The target was a bacterial MqsR family toxin, from a type II toxin-antitoxin system. The site lay on a short helix and its neighbouring strands and loops, and the binder was a nanobody.

Target sequence: MEKRPPHCKLAVVKSLLAAGKVRATVSALAGGAALGFGFEEIVGVIAALAPRDFYKSMTTHADHRIWQDVYRPKTPAGDVYLKLTVIDDVLIVSFKER

Starting nanobody: QVQLVESGGGLVQAGGSLRLSCAASGITFSINAMGWYRQAPGKERELVAGIFTSGDLTYYADSVKGRFTISRDNAKNTVYLQMNSLKPEDTAVYYCAANSRRNPDKEYWGQGTQVTVSS

Predicted complex (target, then binder):
């Protein structure tokens, strides 16, 4: 299931990042490393997101009640496909070359 | 087919050490990173440590920094988690995980190994 507006407002995502409430999956870390980004660099990309970078929201395959927001920012390493969800914190689900 | 087999769990007293191993098979160029998650009873599964293919980059959760060390033996296609200064709060089932290059959002999981830290 997909929708156009973000499931979680970008301002809320950024406030959670500023509070240190962010974590990643092994898949997101692997994607970042392939582009030369460690965890802190991935968080920096999210901190610099603009509304124009938003692509879509989609549900997870495992639970259609869980929404994930997809962004496609330009970075120094090129165009990136970034997927995140917000639970109590920001979970970075995917981070890879677009 | 990718298979991940964990070993090295057990019962240990607080302050003690354990070394977990994750042997991977069916993996040559399809995996970019491996990591260790843990899940305590009644808690969400959390990533505690990760290591990338080159071994240059690692990740540690704040709760384990300075106590746990992840490492990789490329010749054996094995990832290790050295756990020092163990606390009762580290009691959990520990799972090895890896991502699939062909399906980057897919994570492969081992069966888990129990770590119990007594006070």
């Amino acid at each position: 299931m997909e929708k156009r507006p973000p499931h979680c407002k970008l301002a809320v995502v950024k406030s959670l990042l500023a509070a240190g409430k962010v974590r990643a999956t092994v898949s997101a870390l692997a994607g970042g490393a392939a582009l030369g980004f460690g965890f802190e660099e991935i968080v920096g990309v999210i901190a610099a997101l603009a509304p124009r970078d938003f692509y879509k929201s989609m549900t997870t395959h495992a639970d259609h009640r869980i929404w994930q927001d997809v962004y496609r920012p330009k970075t120094p390493a090129g165009d990136v496909y970034l997927k995140l969800t917000v639970i109590d914190d920001v979970l970075i689900v995917s981070f890879k070359e677009r | 087919q990718v298979q991940l087999v964990e070993s090295g769990g057990g019962l240990v007293q607080a302050g003690g050490s354990l070394r977990l191993s994750c042997a991977a098979s069916g993996i040559t160029f399809s995996i970019n990173a491996m990591g260790w998650y843990r899940q305590a009873p009644g808690k969400e599964r959390e990533l505690v440590a990760g290591i990338f293919t080159s071994g240059d980059l690692t990740y540690y959760a704040d709760s384990v920094k300075g106590r746990f060390t992840i490492s990789r033996d490329n010749a054996k296609n094995t990832v290790y988690l050295q756990m020092n200064s163990l606390k009762p709060e580290d009691t959990a089932v520990y799972y090895c995980a890896a991502n699939s290059r062909r399906n980057p959002d897919k994570e492969y999981w081992g069966q888990g190994t129990q770590v119990t830290v007594s006070s």

Residues are numbered sequentially along each chain, not by an antibody scheme. At the start, the binder's CDR2 covered target Leu29, Ala30, Ala33 and Phe39, its CDR3 reached Val26, Ser27 and Ser94, and its framework met Arg23 and Val26. All structures and binding effects here came from computation, not experiment.

## Trial 1: position 59

The replacement p.Tyr59Glu was predicted to destabilize the complex greatly, leaving no reliable pose. In CDR2, the tyrosine had rested on target Leu29 and Phe39, a greasy patch probably ill suited to a charged carboxylate.

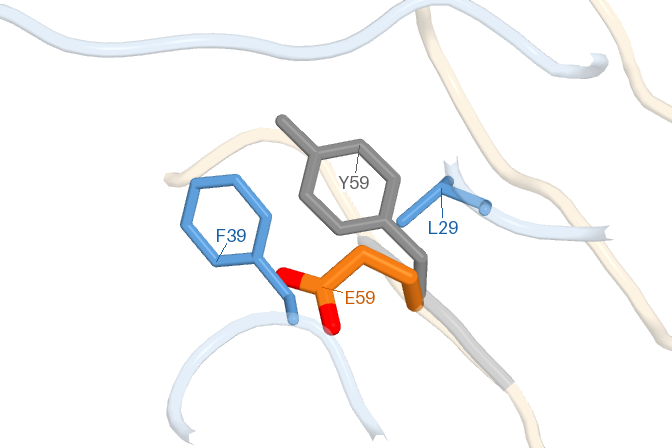
p.Tyr59Glu overlaid on the earlier pose near target Leu29 and Phe39, with the old side chain gray, the new one orange and target residues blue. Each close-up shows one of several predicted models, with close polar atoms joined by dashes; some don't hold up in repeat predictions, and the text doesn't count them.

## Trial 2: positions 32, 52 and 57

Together, p.Asn32Phe + p.Phe52Asp + p.Leu57Pro were predicted to destabilize the complex severely, and docking became uncertain. Binder Asn32 had grazed target Ala30, Phe52 had covered target Leu29, Ala30 and Ala33, and Leu57 had touched that same Ala33. Burying aspartate there could be costly, but no replacement was isolated.

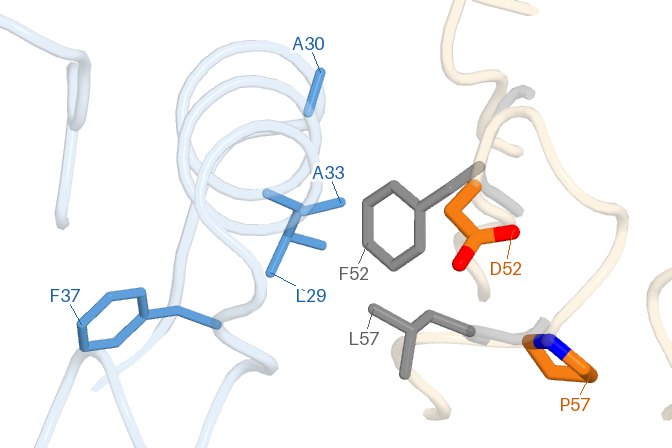
p.Phe52Asp + p.Leu57Pro overlaid on the earlier pose, with target Leu29, Ala30, Ala33 and Phe37.

## Trial 3: position 59

With p.Tyr59Val, the predicted destabilization was large and no dependable pose emerged. Valine is hydrophobic, but perhaps too short to reach target Leu29 and Phe39 as the ring had.

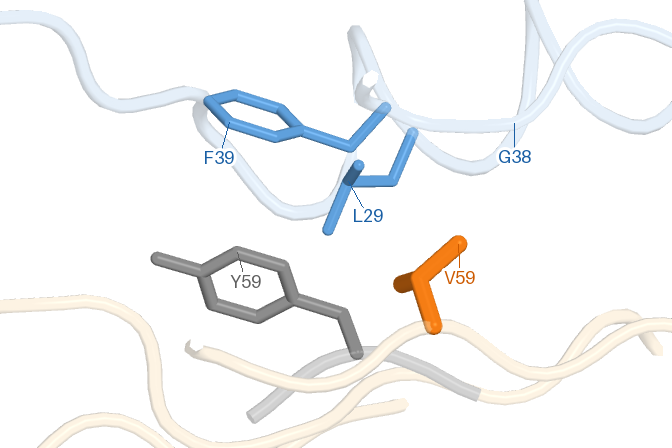
p.Tyr59Val with target Leu29, Gly38 and Phe39.

## Trial 4: position 107

In CDR3, p.Glu107Phe was predicted to destabilize the complex sharply, leaving the binder's placement unresolved. The glutamate had hydrogen-bonded to the backbone of target Val26 and Ser27 and to the serine side chain, bonds a phenyl ring cannot make.

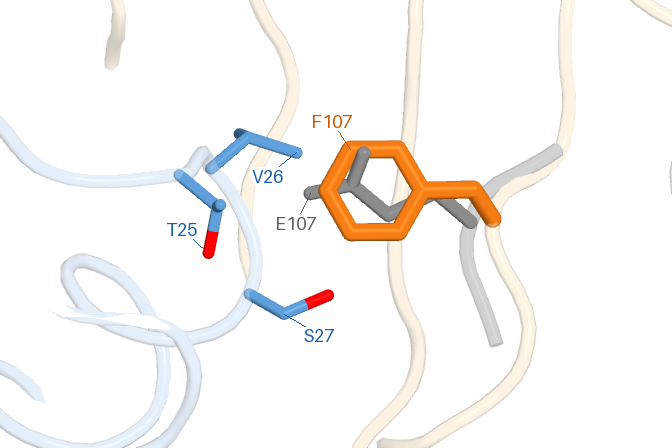
p.Glu107Phe overlaid on the earlier pose, with target Thr25, Val26 and Ser27.

## Trial 5: position 59

A large predicted destabilization followed p.Tyr59Leu, with no trustworthy pose. Leucine reaches further than valine, so hydrophobicity alone seemed insufficient against target Leu29 and Phe39; a broad, flat ring may matter.

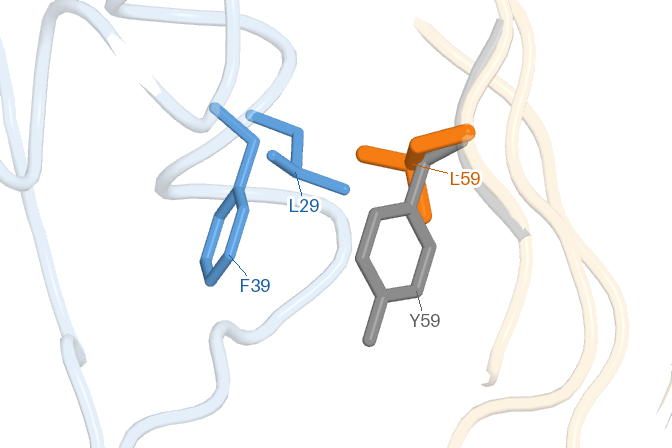
p.Tyr59Leu overlaid on the earlier pose, with target Leu29 and Phe39.

## Trial 6: position 107

The charge reversal p.Glu107Arg was predicted to destabilize the complex heavily, and no pose was convincing. Arginine donates hydrogen bonds, whereas the backbone at target Val26 and Ser27 probably called for an acceptor like the glutamate.

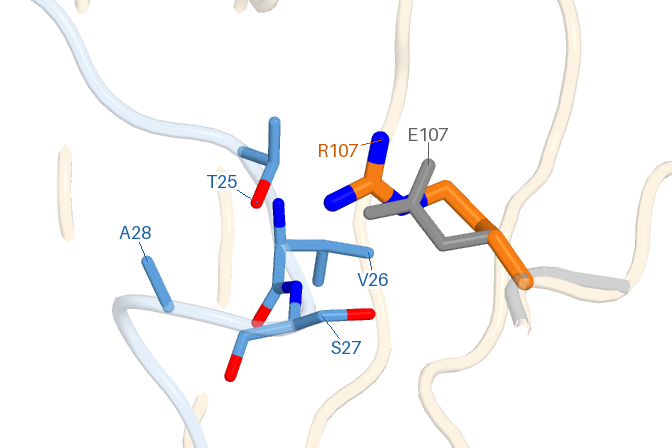
p.Glu107Arg overlaid on the earlier pose, with target Thr25 through Ala28.

## Trial 7: position 57

In CDR2, p.Leu57Ala was predicted to stabilize the complex greatly and became the running best. The leucine had leaned on target Ala33, while the alanine made no lasting contact. Elsewhere, binder Arg45 gained a backbone hydrogen bond to target Arg23, binder Asn99 bonded to target Ser27, and binder Ala33 left target Ala30. Removing bulk may have let the nanobody seat differently.

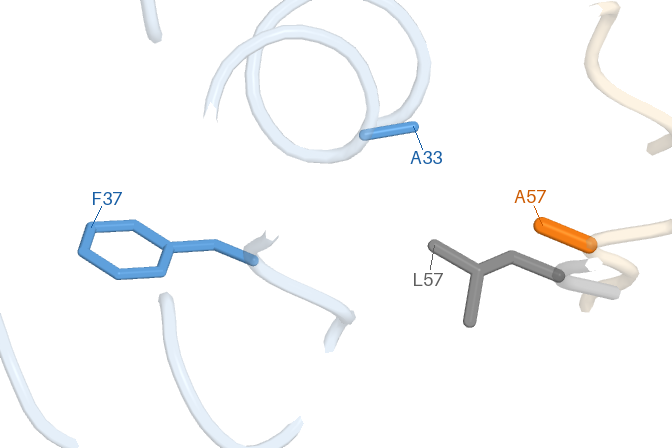
p.Leu57Ala with target Ala33 and Phe37.

## Trial 8: position 104

Against the new running best, p.Pro104Ile was predicted to destabilize the complex. The CDR3 proline had only brushed target Ser27; isoleucine made a backbone hydrogen bond to it and packed against target Lys96. These added contacts did not explain the loss, though removing proline may have loosened the loop.

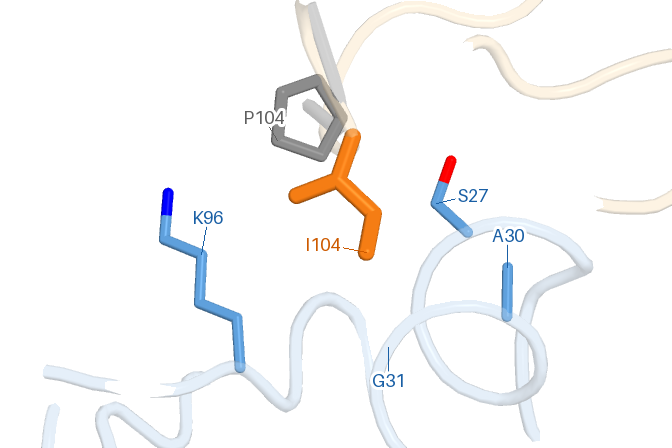
p.Pro104Ile with target Ser27, Ala30, Gly31 and Lys96.

## Trial 9: positions 57, 59 and 104

The combination p.Ala57Tyr + p.Tyr59His + p.Pro104Ile was predicted to destabilize the complex strongly, without a settled pose. It restored bulk at binder position 57, shrank the ring lying on target Leu29 and Phe39, and removed the proline beside target Ser27. Their shares could not be separated.

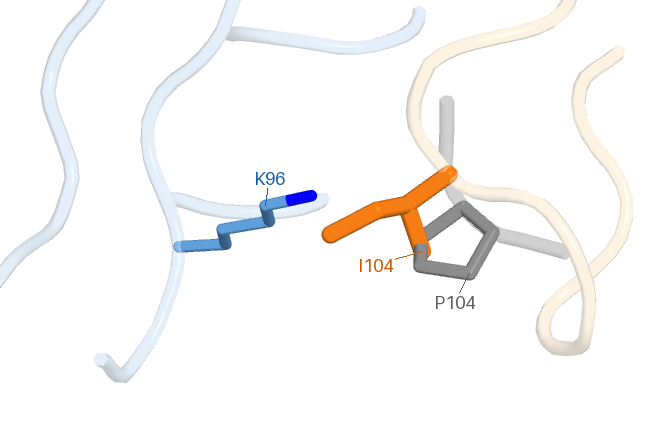
p.Pro104Ile overlaid on the earlier pose, with target Lys96.

## Trial 10: positions 34, 52 and 104

As a set, p.Met34Thr + p.Phe52Met + p.Pro104Ile were predicted to stabilize the complex, and all were carried forward. Binder Thr34, like the methionine, only skimmed target Val26. Met52 kept target Leu29 and Ala33 but traded Ala30 for Gly38, while Ile104 settled on target Ala30 and Gly31. Binder Asn32 gained a hydrogen bond to the target Ala30 backbone, although the bonds from binder Arg45 and Asp105 disappeared. Isoleucine alone had fared worse, so its effect may depend on its partners.

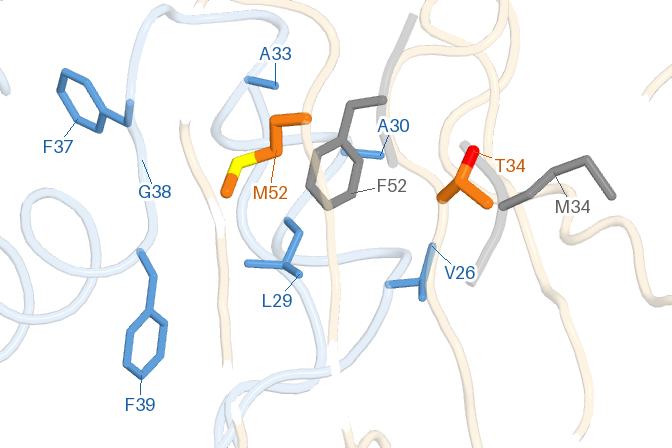
p.Phe52Met + p.Met34Thr with target Val26, Leu29, Ala30, Ala33 and Gly38.

## Trial 11: position 59

On its own, p.Tyr59His was predicted to destabilize the complex. By now the tyrosine also packed on target Arg23 and Ala24 and hydrogen-bonded to the Ala24 backbone. Histidine kept only Leu29 and Phe39, probably for lack of reach, and binder Asn32 lost its hold on target Ala30.

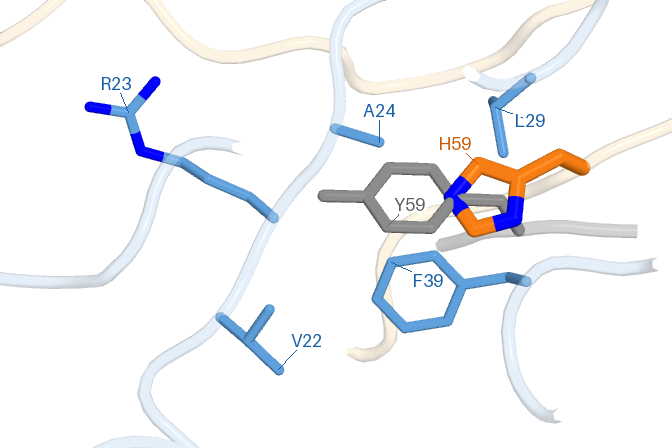
p.Tyr59His with target Arg23, Ala24, Leu29 and Phe39.

## Trial 12: position 56

For p.Asp56Ser, a large destabilization was predicted, with no credible pose. This CDR2 aspartate had made no persistent contact with the target, so contacts offered no explanation. It may have supported the loop's shape.

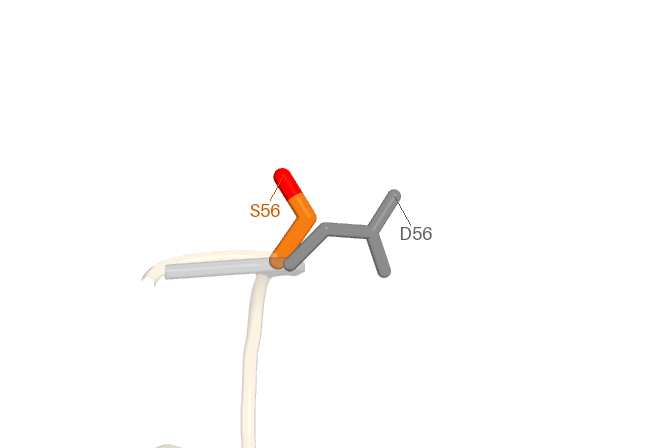
p.Asp56Ser overlaid on the earlier pose, with no target residue near enough to draw.

## Trial 13: position 59

Introducing p.Tyr59Pro was predicted to destabilize the complex drastically and left its arrangement in doubt. Proline probably could not span target Ala24, Leu29 and Phe39 as tyrosine had, and it may also have distorted the binder's backbone.

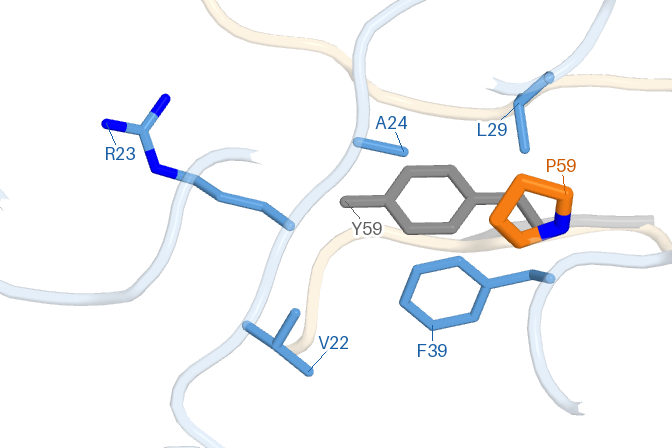
p.Tyr59Pro overlaid on the earlier pose, with target Arg23, Ala24, Leu29 and Phe39.

## Trial 14: positions 57, 100 and 106

Jointly, p.Ala57Tyr + p.Ser100Arg + p.Lys106Arg were predicted to destabilize the complex greatly, and the binder could not be placed reliably. None of the original residues had steadily touched the target. All grew larger, so crowding was a possible but unproven cause.

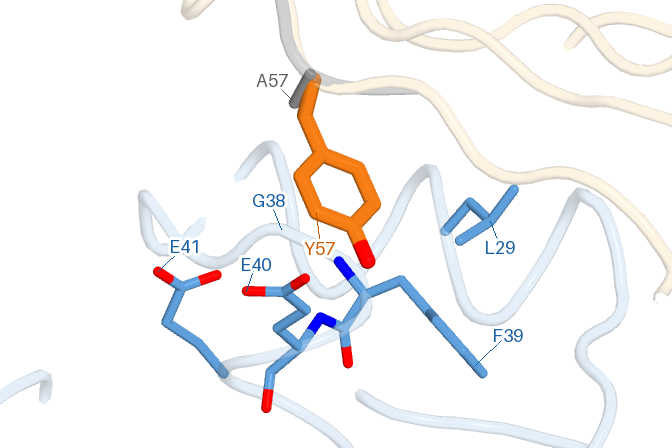
p.Ala57Tyr overlaid on the earlier pose, with target Leu29 and Gly38 through Glu41.

## Trial 15: position 52

The replacement p.Met52Gln was predicted to stabilize the complex and became the running best. Methionine had packed on target Leu29, Ala33 and Gly38. Glutamine, similar in length, kept Ala33 and hydrogen-bonded to the backbone of target Leu29 and Phe37. Satisfying these backbone groups apparently outweighed the loss of hydrogen bonds from binder Asn99 and Glu107 to target Ser27.

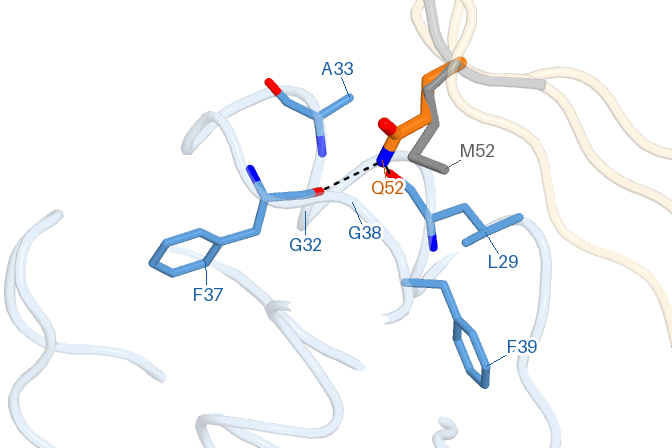
p.Met52Gln with target Leu29, Ala33, Phe37 and Gly38.

## Trial 16: positions 52, 57 and 106

A severe predicted destabilization came with p.Gln52Met + p.Ala57Tyr + p.Lys106Arg, and no clear pose remained. Methionine could not replace glutamine's bonds to target Leu29 and Phe37, but it had docked well earlier. The other replacements, both at positions without stable target contacts, therefore probably contributed.

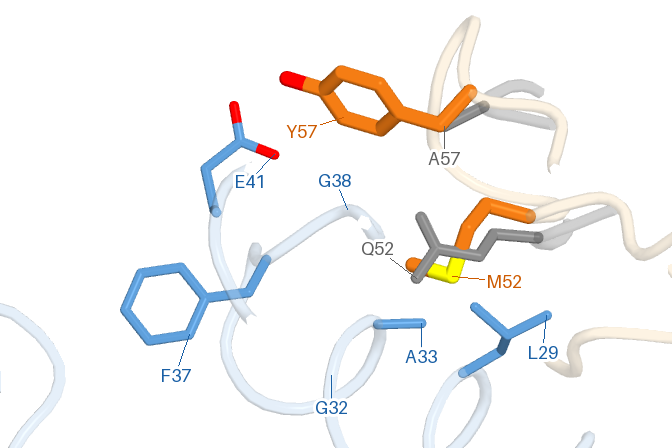
p.Gln52Met + p.Ala57Tyr overlaid on the earlier pose, with target Leu29, Ala33, Phe37 and Glu41.

## Trial 17: position 59

Repeated alongside binder Gln52, p.Tyr59His was again predicted to destabilize the complex. Histidine held target Leu29 and Phe39 but gave up Arg23 and Ala24, including the backbone bond. Framework Leu47 also lost its packing on target Ala24 and Val26, suggesting that the tyrosine steadied neighbouring contacts.

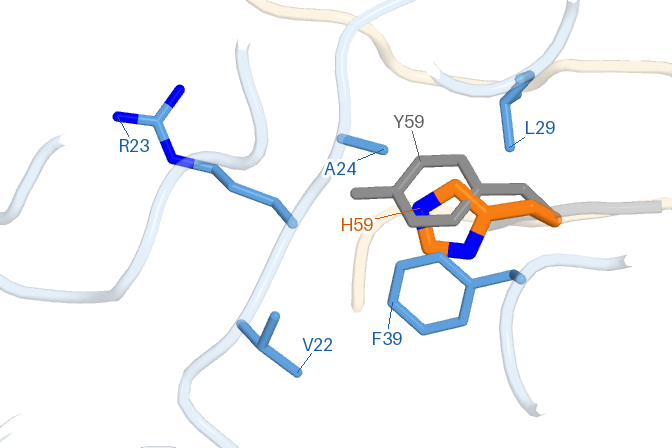
p.Tyr59His with target Arg23, Ala24, Leu29 and Phe39.

## Trial 18: position 52

With p.Gln52Leu, the complex was predicted to be greatly destabilized. Leucine still touched target Ala33 but could not bond to the Leu29 and Phe37 backbone. Binder Tyr59 also lost its bond to target Ala24, and new contacts from binder Ile104 and Glu107 did not compensate. Since nonpolar methionine had been tolerated, leucine's branched shape may have added to the cost.

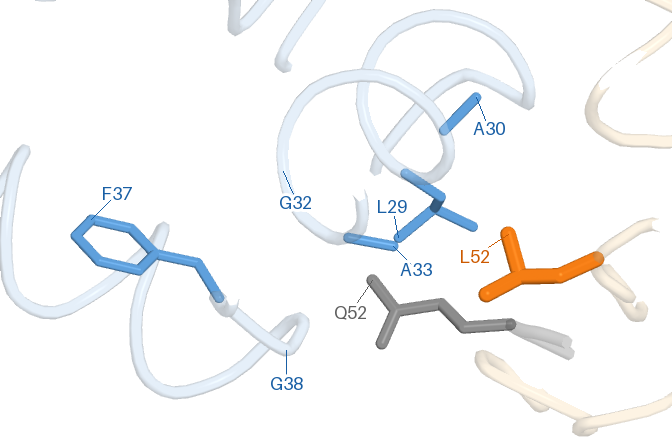
p.Gln52Leu with target Leu29, Ala30, Ala33 and Phe37.

## Trial 19: positions 32, 104 and 107

Combined, p.Asn32Thr + p.Ile104Leu + p.Glu107Tyr were predicted to destabilize the complex strongly, with no assured pose. Binder Asn32 had bonded to the target Ala30 backbone, Ile104 had covered target Ala30 and Gly31, and Glu107 had only just reached target Ser27. The fit along the helix may have suffered, but no single replacement could be blamed.

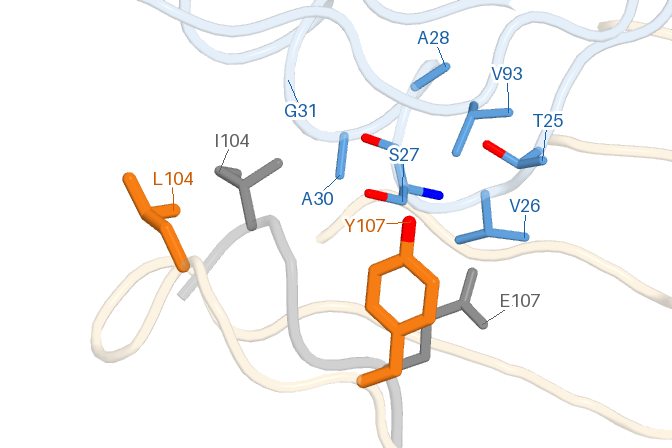
p.Ile104Leu + p.Glu107Tyr overlaid on the earlier pose, with target Val26, Ser27, Ala30 and Gly31.

## The overall best design

The best design came from trial 15 and carried p.Met34Thr + p.Phe52Gln + p.Leu57Ala + p.Pro104Ile. Its complex was predicted to be far more stable than the starting one, with a confidently modelled interface.

Final nanobody: QVQLVESGGGLVQAGGSLRLSCAASGITFSINATGWYRQAPGKERELVAGIQTSGDATYYADSVKGRFTISRDNAKNTVYLQMNSLKPEDTAVYYCAANSRRNIDKEYWGQGTQVTVSS

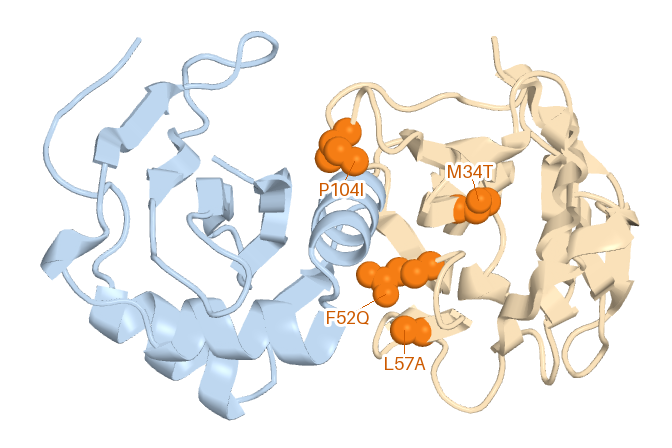
The whole final complex, with the target pale blue, the binder pale orange and side chains differing from the start as orange spheres.

## What the predictions favored

The predictions favored close packing along the target helix, combined with hydrogen bonds to exposed backbone. Binder position 59 needed tyrosine, whose ring covered target Leu29 and Phe39 while it bonded to Ala24. Position 52 did best with glutamine, bridging the target Leu29 and Phe37 backbone, and position 57 with a small alanine.

Around these, binder Asn32 and Tyr37 bonded to the backbone of target Ala30 and Val26 respectively, and binder Ala33, Leu47, Asn99 and Ile104 supplied packing. Ile104 was favored only together with other replacements. Salt bridges joined binder Glu44 to target Arg23 and binder Asp105 to target Lys96.

The predictions argued against every tested substitute for Tyr59, leucine at 52, serine for Asp56, and phenylalanine or arginine for Glu107 in the starting design. Tyrosine at 57 appeared only in unfavorable combinations, so it remained suspect without being tested alone.